Substitutions in a minibinder designed against an archaeal KRas GTPase

The starting design was an 89-residue minibinder that laid its β-sheet and first helix against the GTPase KRas of Candidatus Heimdallarchaeota archaeon LC_3. All structures were computed, and every gain, loss or lack of change in affinity was a prediction rather than a measurement.

Target sequence: MEQGYKLALCGDGAVGKTSLRLKYMGLGFSSSYLMTLGADFSIQPISFVNPTGDTISAKFQIWDLAGQQTFANVRPMYYLGIHSAILVYDCTRRSTFENIFYWIEEIKQHATRHLLSIILLANKKDLRNEIIISSEEGKSRAKEISDDFDGKYKIHFFETSAKTGENVDQAFMKIAEDTHNRFLISK

Starting binder sequence: MFRASLFTSASPELAHVTIEYDGDEDDEDDIKDVIYLLLAEALDDDDTGDLELTLVRHKAPGLSAFEVDYEYNGEDEDAVLYVWPAPAQ

On one side of the interface, the binder's first strand, first helix and connecting loop met a mostly β-stranded surface that included target G4, F41, I43, K59, Q61 and W63. On the other, binder H58, A60, L63 and A65 gathered around helical target residue M77. Binder Y82 lay between these regions, touching target W63, M77 and Y78 and hydrogen bonding to target K6 and the M77 backbone. Salt bridges joined binder E13 to target K59, and binder E67 and D69 to target R113. All substitutions were made in the binder.

The first mutant combined F7→S and H16→L, and its predicted affinity rose above that of the starting design. In the first strand, F7 had rested on target F41 and W63, whereas serine hydrogen bonded to target Q61. In the first helix, H16 had touched target F29 and I43, whereas leucine met S30, F41 and I43. A hydroxyl suits a glutamine amide and leucine suits a nonpolar patch, but the two contributions could not be separated. Binder D78 also gained a hydrogen bond to target H114. Both substitutions were carried forward.

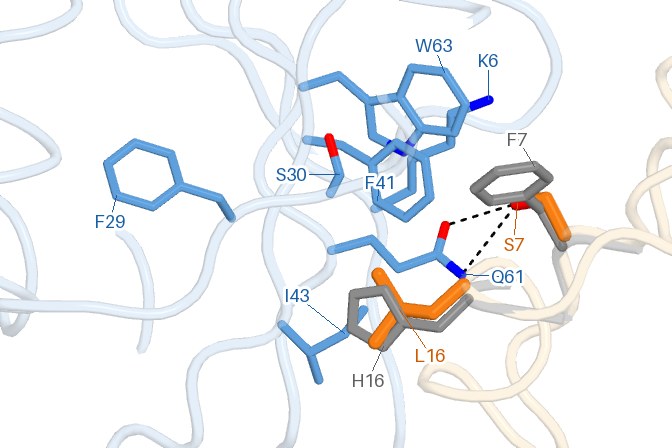
H16→L and F7→S near target F41, I43, Q61 and W63, with old side chains in gray, new ones in orange and target residues in blue. Here and below, any dashes link polar atoms that lie close in one sampled model; the discussion ignores those that don't recur across predictions.

D78→S, in the fifth strand, was expected to help and was retained. Aspartate had leaned on target H114 and hydrogen bonded to it, while serine only grazed it in this model. The reduced contact did not explain the improvement.

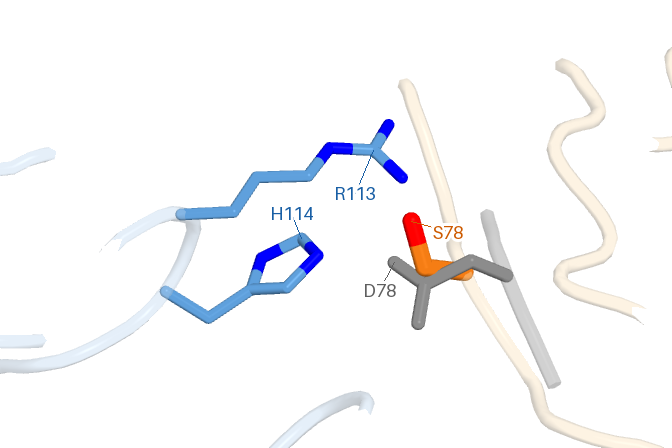
D78→S beside target R113 and H114.

With P12→D and A65→G together, predicted affinity fell sharply, and neither was kept. P12, in the first helix, had contacted target I43 and Q61, bonding to the latter through its backbone, and A65, in the fourth strand, had touched target M77. The mutant could not be placed reliably on the target, so its contacts were unknown. Both substitutions make a backbone more flexible, which may have unsettled the binding surface.

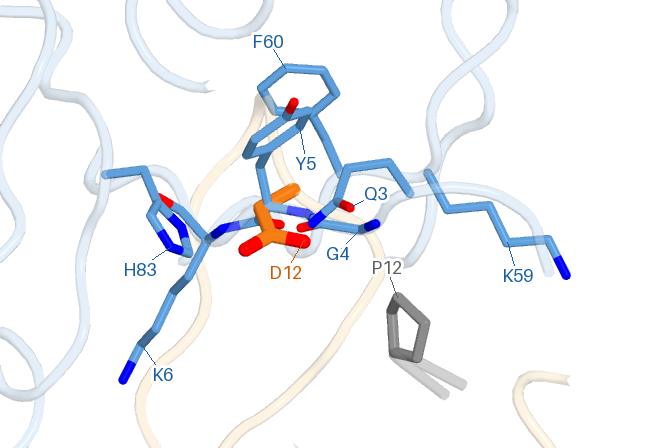
P12→D, overlaid on the earlier design's pose, near target G4, K6 and K59.

Pairing A60→Y with S78→V was expected to hurt considerably, and the pair was dropped. In the third strand, A60 had fitted against target V74 and M77; tyrosine met P76 and M77 instead. Valine lay against target H114. Although binder P61 and E75 gained contacts, binder H58 lost target M77, and binder L63 lost target L34 and Y78. The large ring may have pried its neighbors off the target, though a cost from valine could not be excluded.

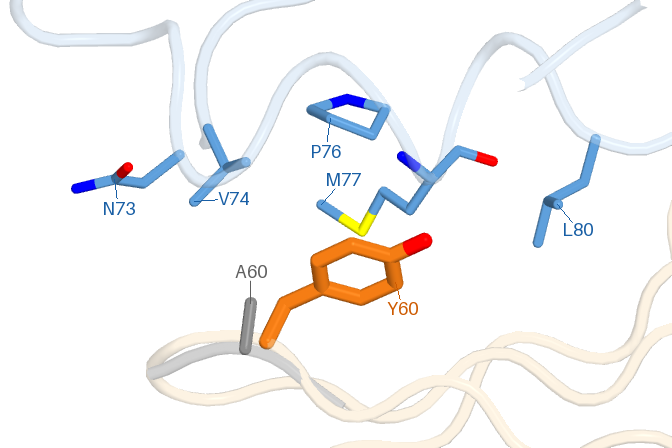
A60→Y near target V74, P76 and M77.

S5→F raised predicted affinity. Serine at this first-strand position had made no lasting contact, whereas phenylalanine reached target L34, F41 and W63. Covering this hydrophobic patch, part of which binder F7 had originally touched, probably outweighed the loss of packing between binder P12 and target Q61. The substitution joined F7→S, H16→L and D78→S in the best design so far.

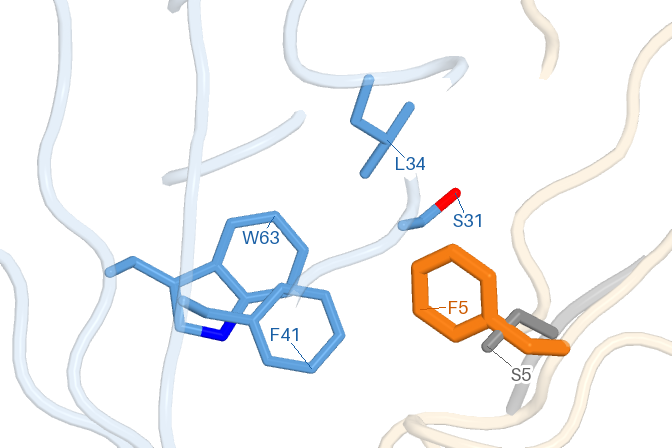
S5→F among target L34, F41 and W63.

On its own, P12→D caused a large fall in predicted affinity and was rejected. Aspartate still touched target I43 and K59, but the backbone hydrogen bond to target Q61 disappeared, and binder S9, E13 and L16 each lost an interaction. Proline's rigid ring probably held the first helix in position, a role that a negative charge could not fill even beside a lysine.

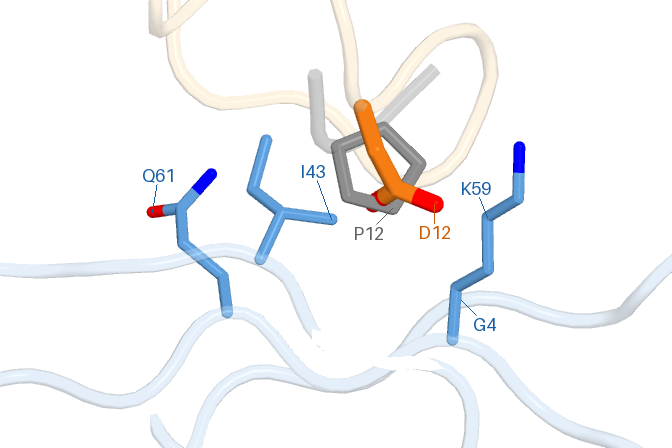
P12→D with target G4, I43, K59 and Q61.

The mutant carrying E13→M and T18→K had lower predicted affinity than the best design so far and was set aside. Methionine, in the first helix, spread over target F29, I43 and K59 but gave up glutamate's salt bridge to K59. In the following loop, T18 had only brushed target S31, while lysine lay against target Y33 and made a backbone hydrogen bond to it. Binder L16 also bonded to Y33, and binder G62 ceased to. Losing the charge pair was a plausible cause, but was not separated from this rearrangement.

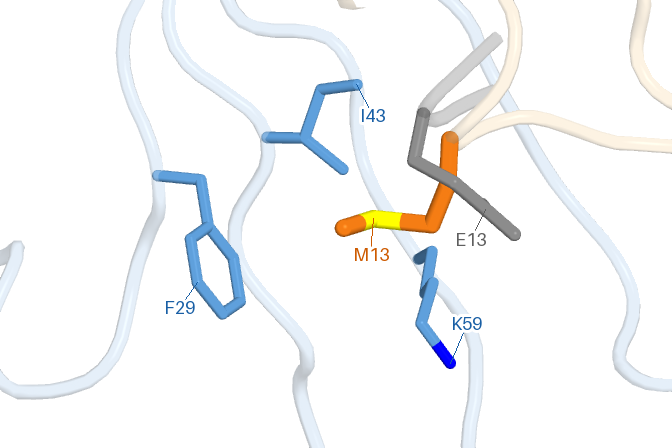
E13→M beside target F29, I43 and K59.

Predicted affinity dropped steeply with F5→N, so phenylalanine stayed. Asparagine left target F41 and W63 and scarcely reached L34, which binder L63 also stopped touching. A short polar amide was presumably a poor replacement for an aromatic ring on this nonpolar surface.

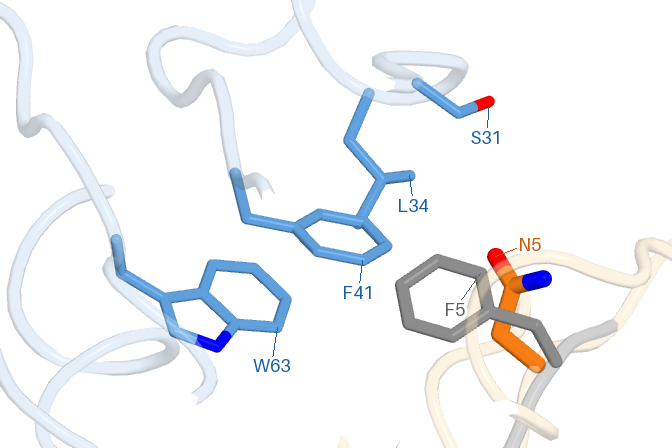
F5→N among target L34, F41 and W63.

F5→L together with Y82→W was expected to hurt greatly and was not adopted. Leucine touched target Y33 in place of L34, F41 and W63. In the fifth strand, tryptophan kept tyrosine's packing partners and added target L37 and V74, but lost the hydrogen bonds to target K6 and the M77 backbone. The binder also shifted on the target. Either the missing ring at position 5 or the bulkier, hydroxyl-free ring at position 82 could have been responsible.

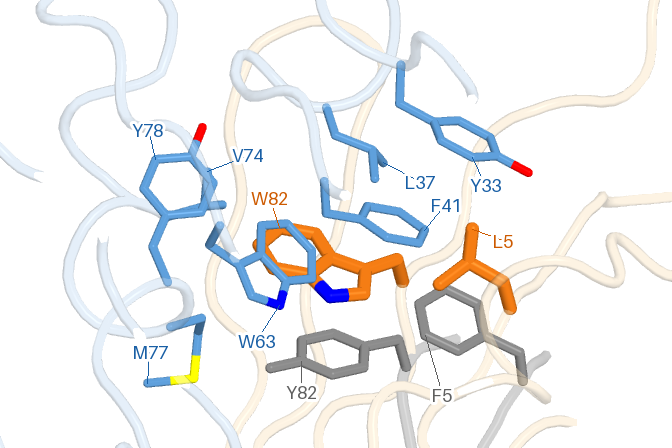
Y82→W and F5→L near target Y33, F41, W63, M77 and Y78.

S9→K, in the loop before the first helix, lowered predicted affinity and was discarded. Serine had hydrogen bonded to the backbone of target G4. Lysine bonded to G4 through its own backbone and extended to target H83 and F183. The added reach brought no net benefit, perhaps because a long, charged chain was costly to confine where a small hydroxyl had fitted.

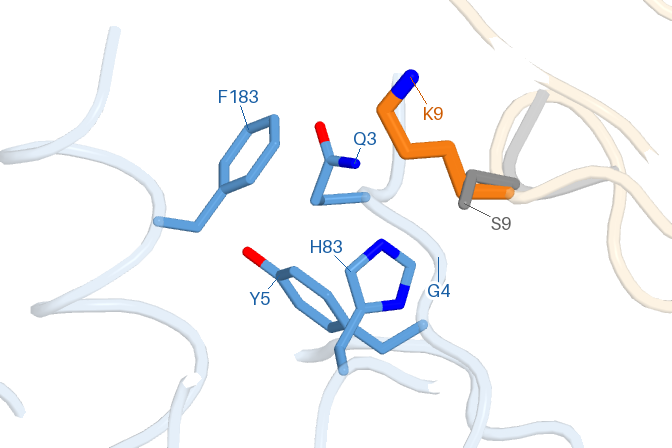
S9→K near target G4, H83 and F183.

In the same loop, A10→L left predicted affinity about the same and was not carried forward. Alanine had made only glancing contact with target M1, and leucine found no consistent partner, as suited a peripheral position. Binder S9 lost its hydrogen bond to the target G4 backbone, suggesting that this bond alone was not decisive.

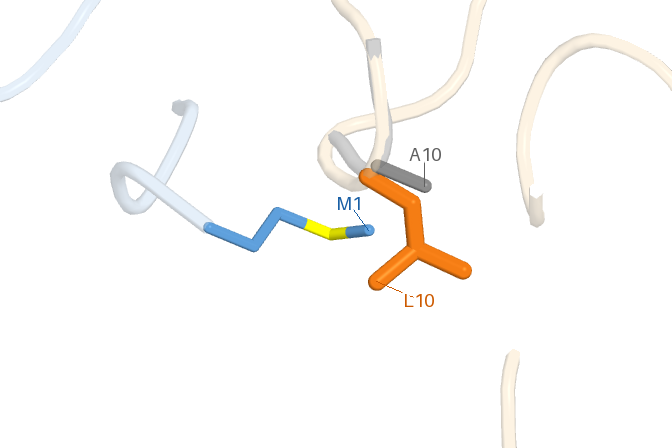
A10→L with target M1.

H58→Y was expected to make little difference, and histidine remained. Both rings rested on target M77 and L80 from the third strand, so they appeared to do much the same job. Binder E67 lost its contact with target L80 at no evident cost.

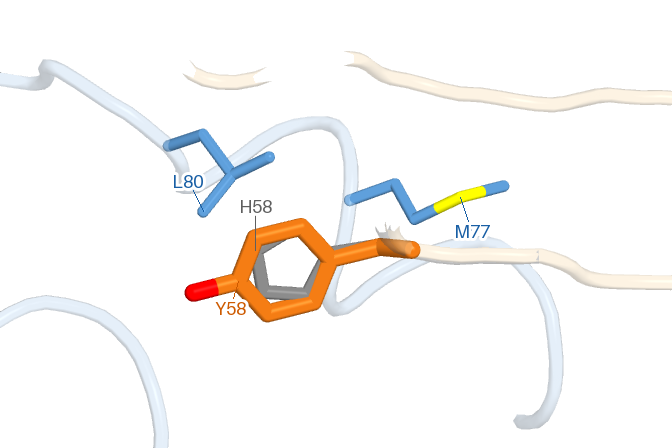
H58→Y beside target M77 and L80.

When L16→N was combined with L63→F, predicted affinity fell, and both leucines were kept. L16 had covered target F29, F41 and I43, whereas asparagine hardly reached the latter two. In the fourth strand, phenylalanine preserved the contacts of L63 with target L34, L37, M77 and Y78 but lost V74, as did binder A60. Poorer hydrophobic coverage at position 16, a poorer fit at position 63, or both could have caused the decline.

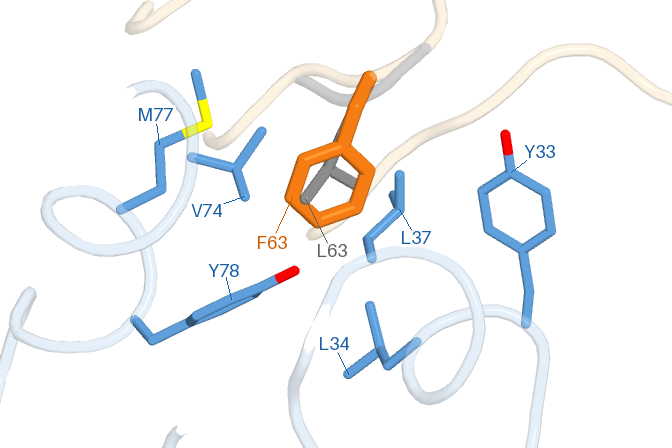
L63→F among target L34, L37, V74, M77 and Y78.

S9→L with A42→I brought a steep fall in predicted affinity, and the mutant was abandoned. Leucine touched target G4, Y5 and H83 but lacked serine's hydrogen bond to the G4 backbone. In the second helix, A42 had just brushed target M1, and isoleucine made no stable contact. The result agreed with S9→K in suggesting a preference for a small residue at position 9, although isoleucine might also have disturbed the binder's own fold.

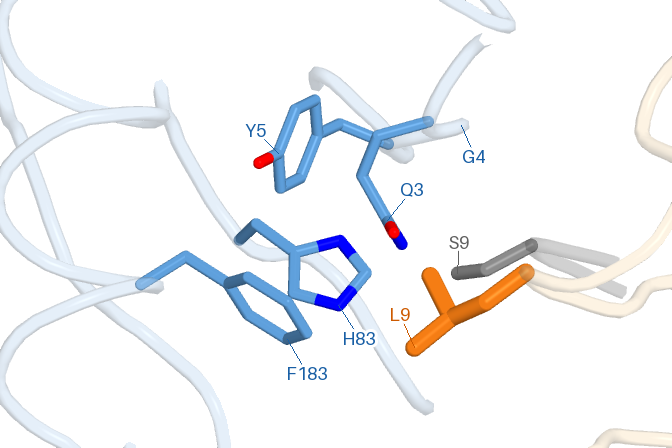
S9→L near target G4, Y5 and H83.

The combination of L63→V and Y82→F was expected to hurt and went no further. The shorter valine reached target L37 and M77 but no longer L34, V74 or Y78. Phenylalanine stayed against target W63, M77 and Y78, but without a hydroxyl it bonded to neither K6 nor the M77 backbone. Each conservative substitution removed interactions, so the loss could not be assigned to either alone.

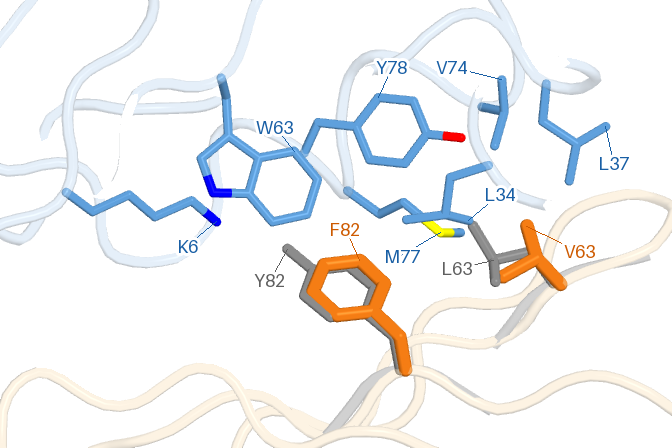
Y82→F and L63→V near target K6, L37, W63, M77 and Y78.

Predicted affinity declined with A15→L, so alanine was kept. From the first helix, alanine had touched only target F41, while leucine also reached I43, Q61 and W63. Binder P12, however, lost its contact with target I43. The larger side chain may have crowded a surface that its neighbors already occupied.

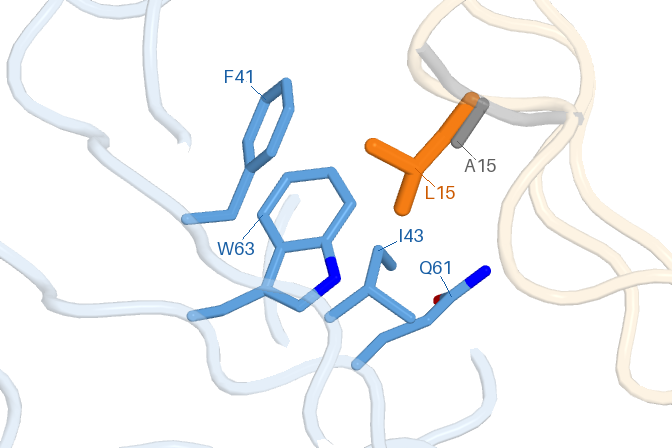
A15→L among target F41, I43, Q61 and W63.

S7→T reduced predicted affinity and was not retained. Serine had hydrogen bonded to target Q61, whereas threonine merely skimmed Q61 and W63, and binder E13 lost contact with target I43. Threonine also carries a hydroxyl, but its extra methyl group probably kept that hydroxyl from lining up with the glutamine.

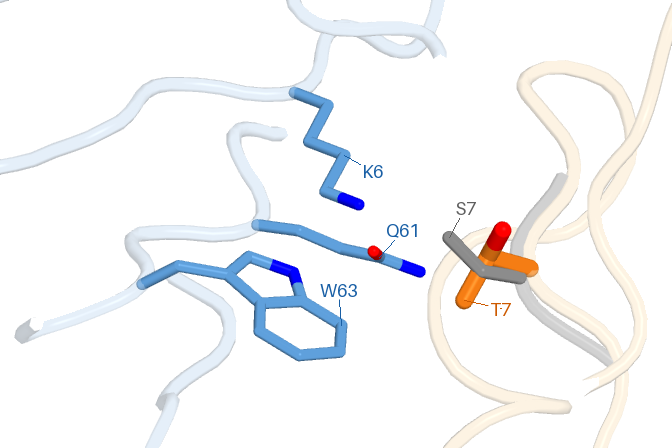
S7→T with target K6, Q61 and W63.

The best design overall carried S5→F, F7→S, H16→L and D78→S. Its predicted affinity was far above that of the starting design, and its interface was modelled with confidence. In this model, binder S78 did hydrogen bond to target H114.

Final binder sequence: MFRAFLSTSASPELALVTIEYDGDEDDEDDIKDVIYLLLAEALDDDDTGDLELTLVRHKAPGLSAFEVDYEYNGEDESAVLYVWPAPAQ

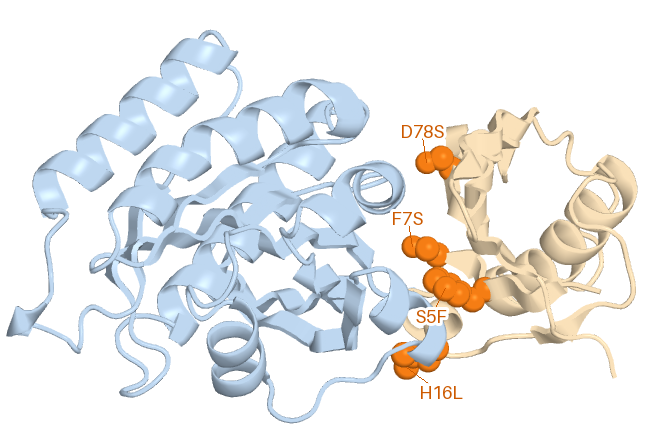
The final complex, with the target in pale blue, the binder in pale orange and side chains that differ from the starting design as orange spheres.

Taken together, the predictions favored well-fitted hydrophobic cover of two target surfaces. The first, around target F41, I43 and W63, was best served by phenylalanine at binder position 5, proline at 12, a small alanine at 15 and leucine at 16. The second, around target V74, M77 and Y78, was served by alanine at binder position 60, leucine at 63 and a hydrogen-bonding tyrosine at 82, with either histidine or tyrosine tolerated at 58. Single substitutions supported the preferences at 5, 12 and 15, whereas those at 16, 60, 63 and 82 rested on paired substitutions and were less certain.

Around these surfaces, the predictions favored serine at binder positions 7, 9 and 78, facing target Q61, G4 and H114, and more tentatively glutamate at 13, opposite target K59. The salt bridges to target R113 persisted but were never tested. Changes to avoid were a small polar residue at binder position 5, aspartate at 12, and added bulk at 7, 9, 15 and probably 60. Larger side chains often touched more of the target while predicted affinity fell, and the clearest benefit of added size came where a ring reached a nonpolar patch from a previously idle position.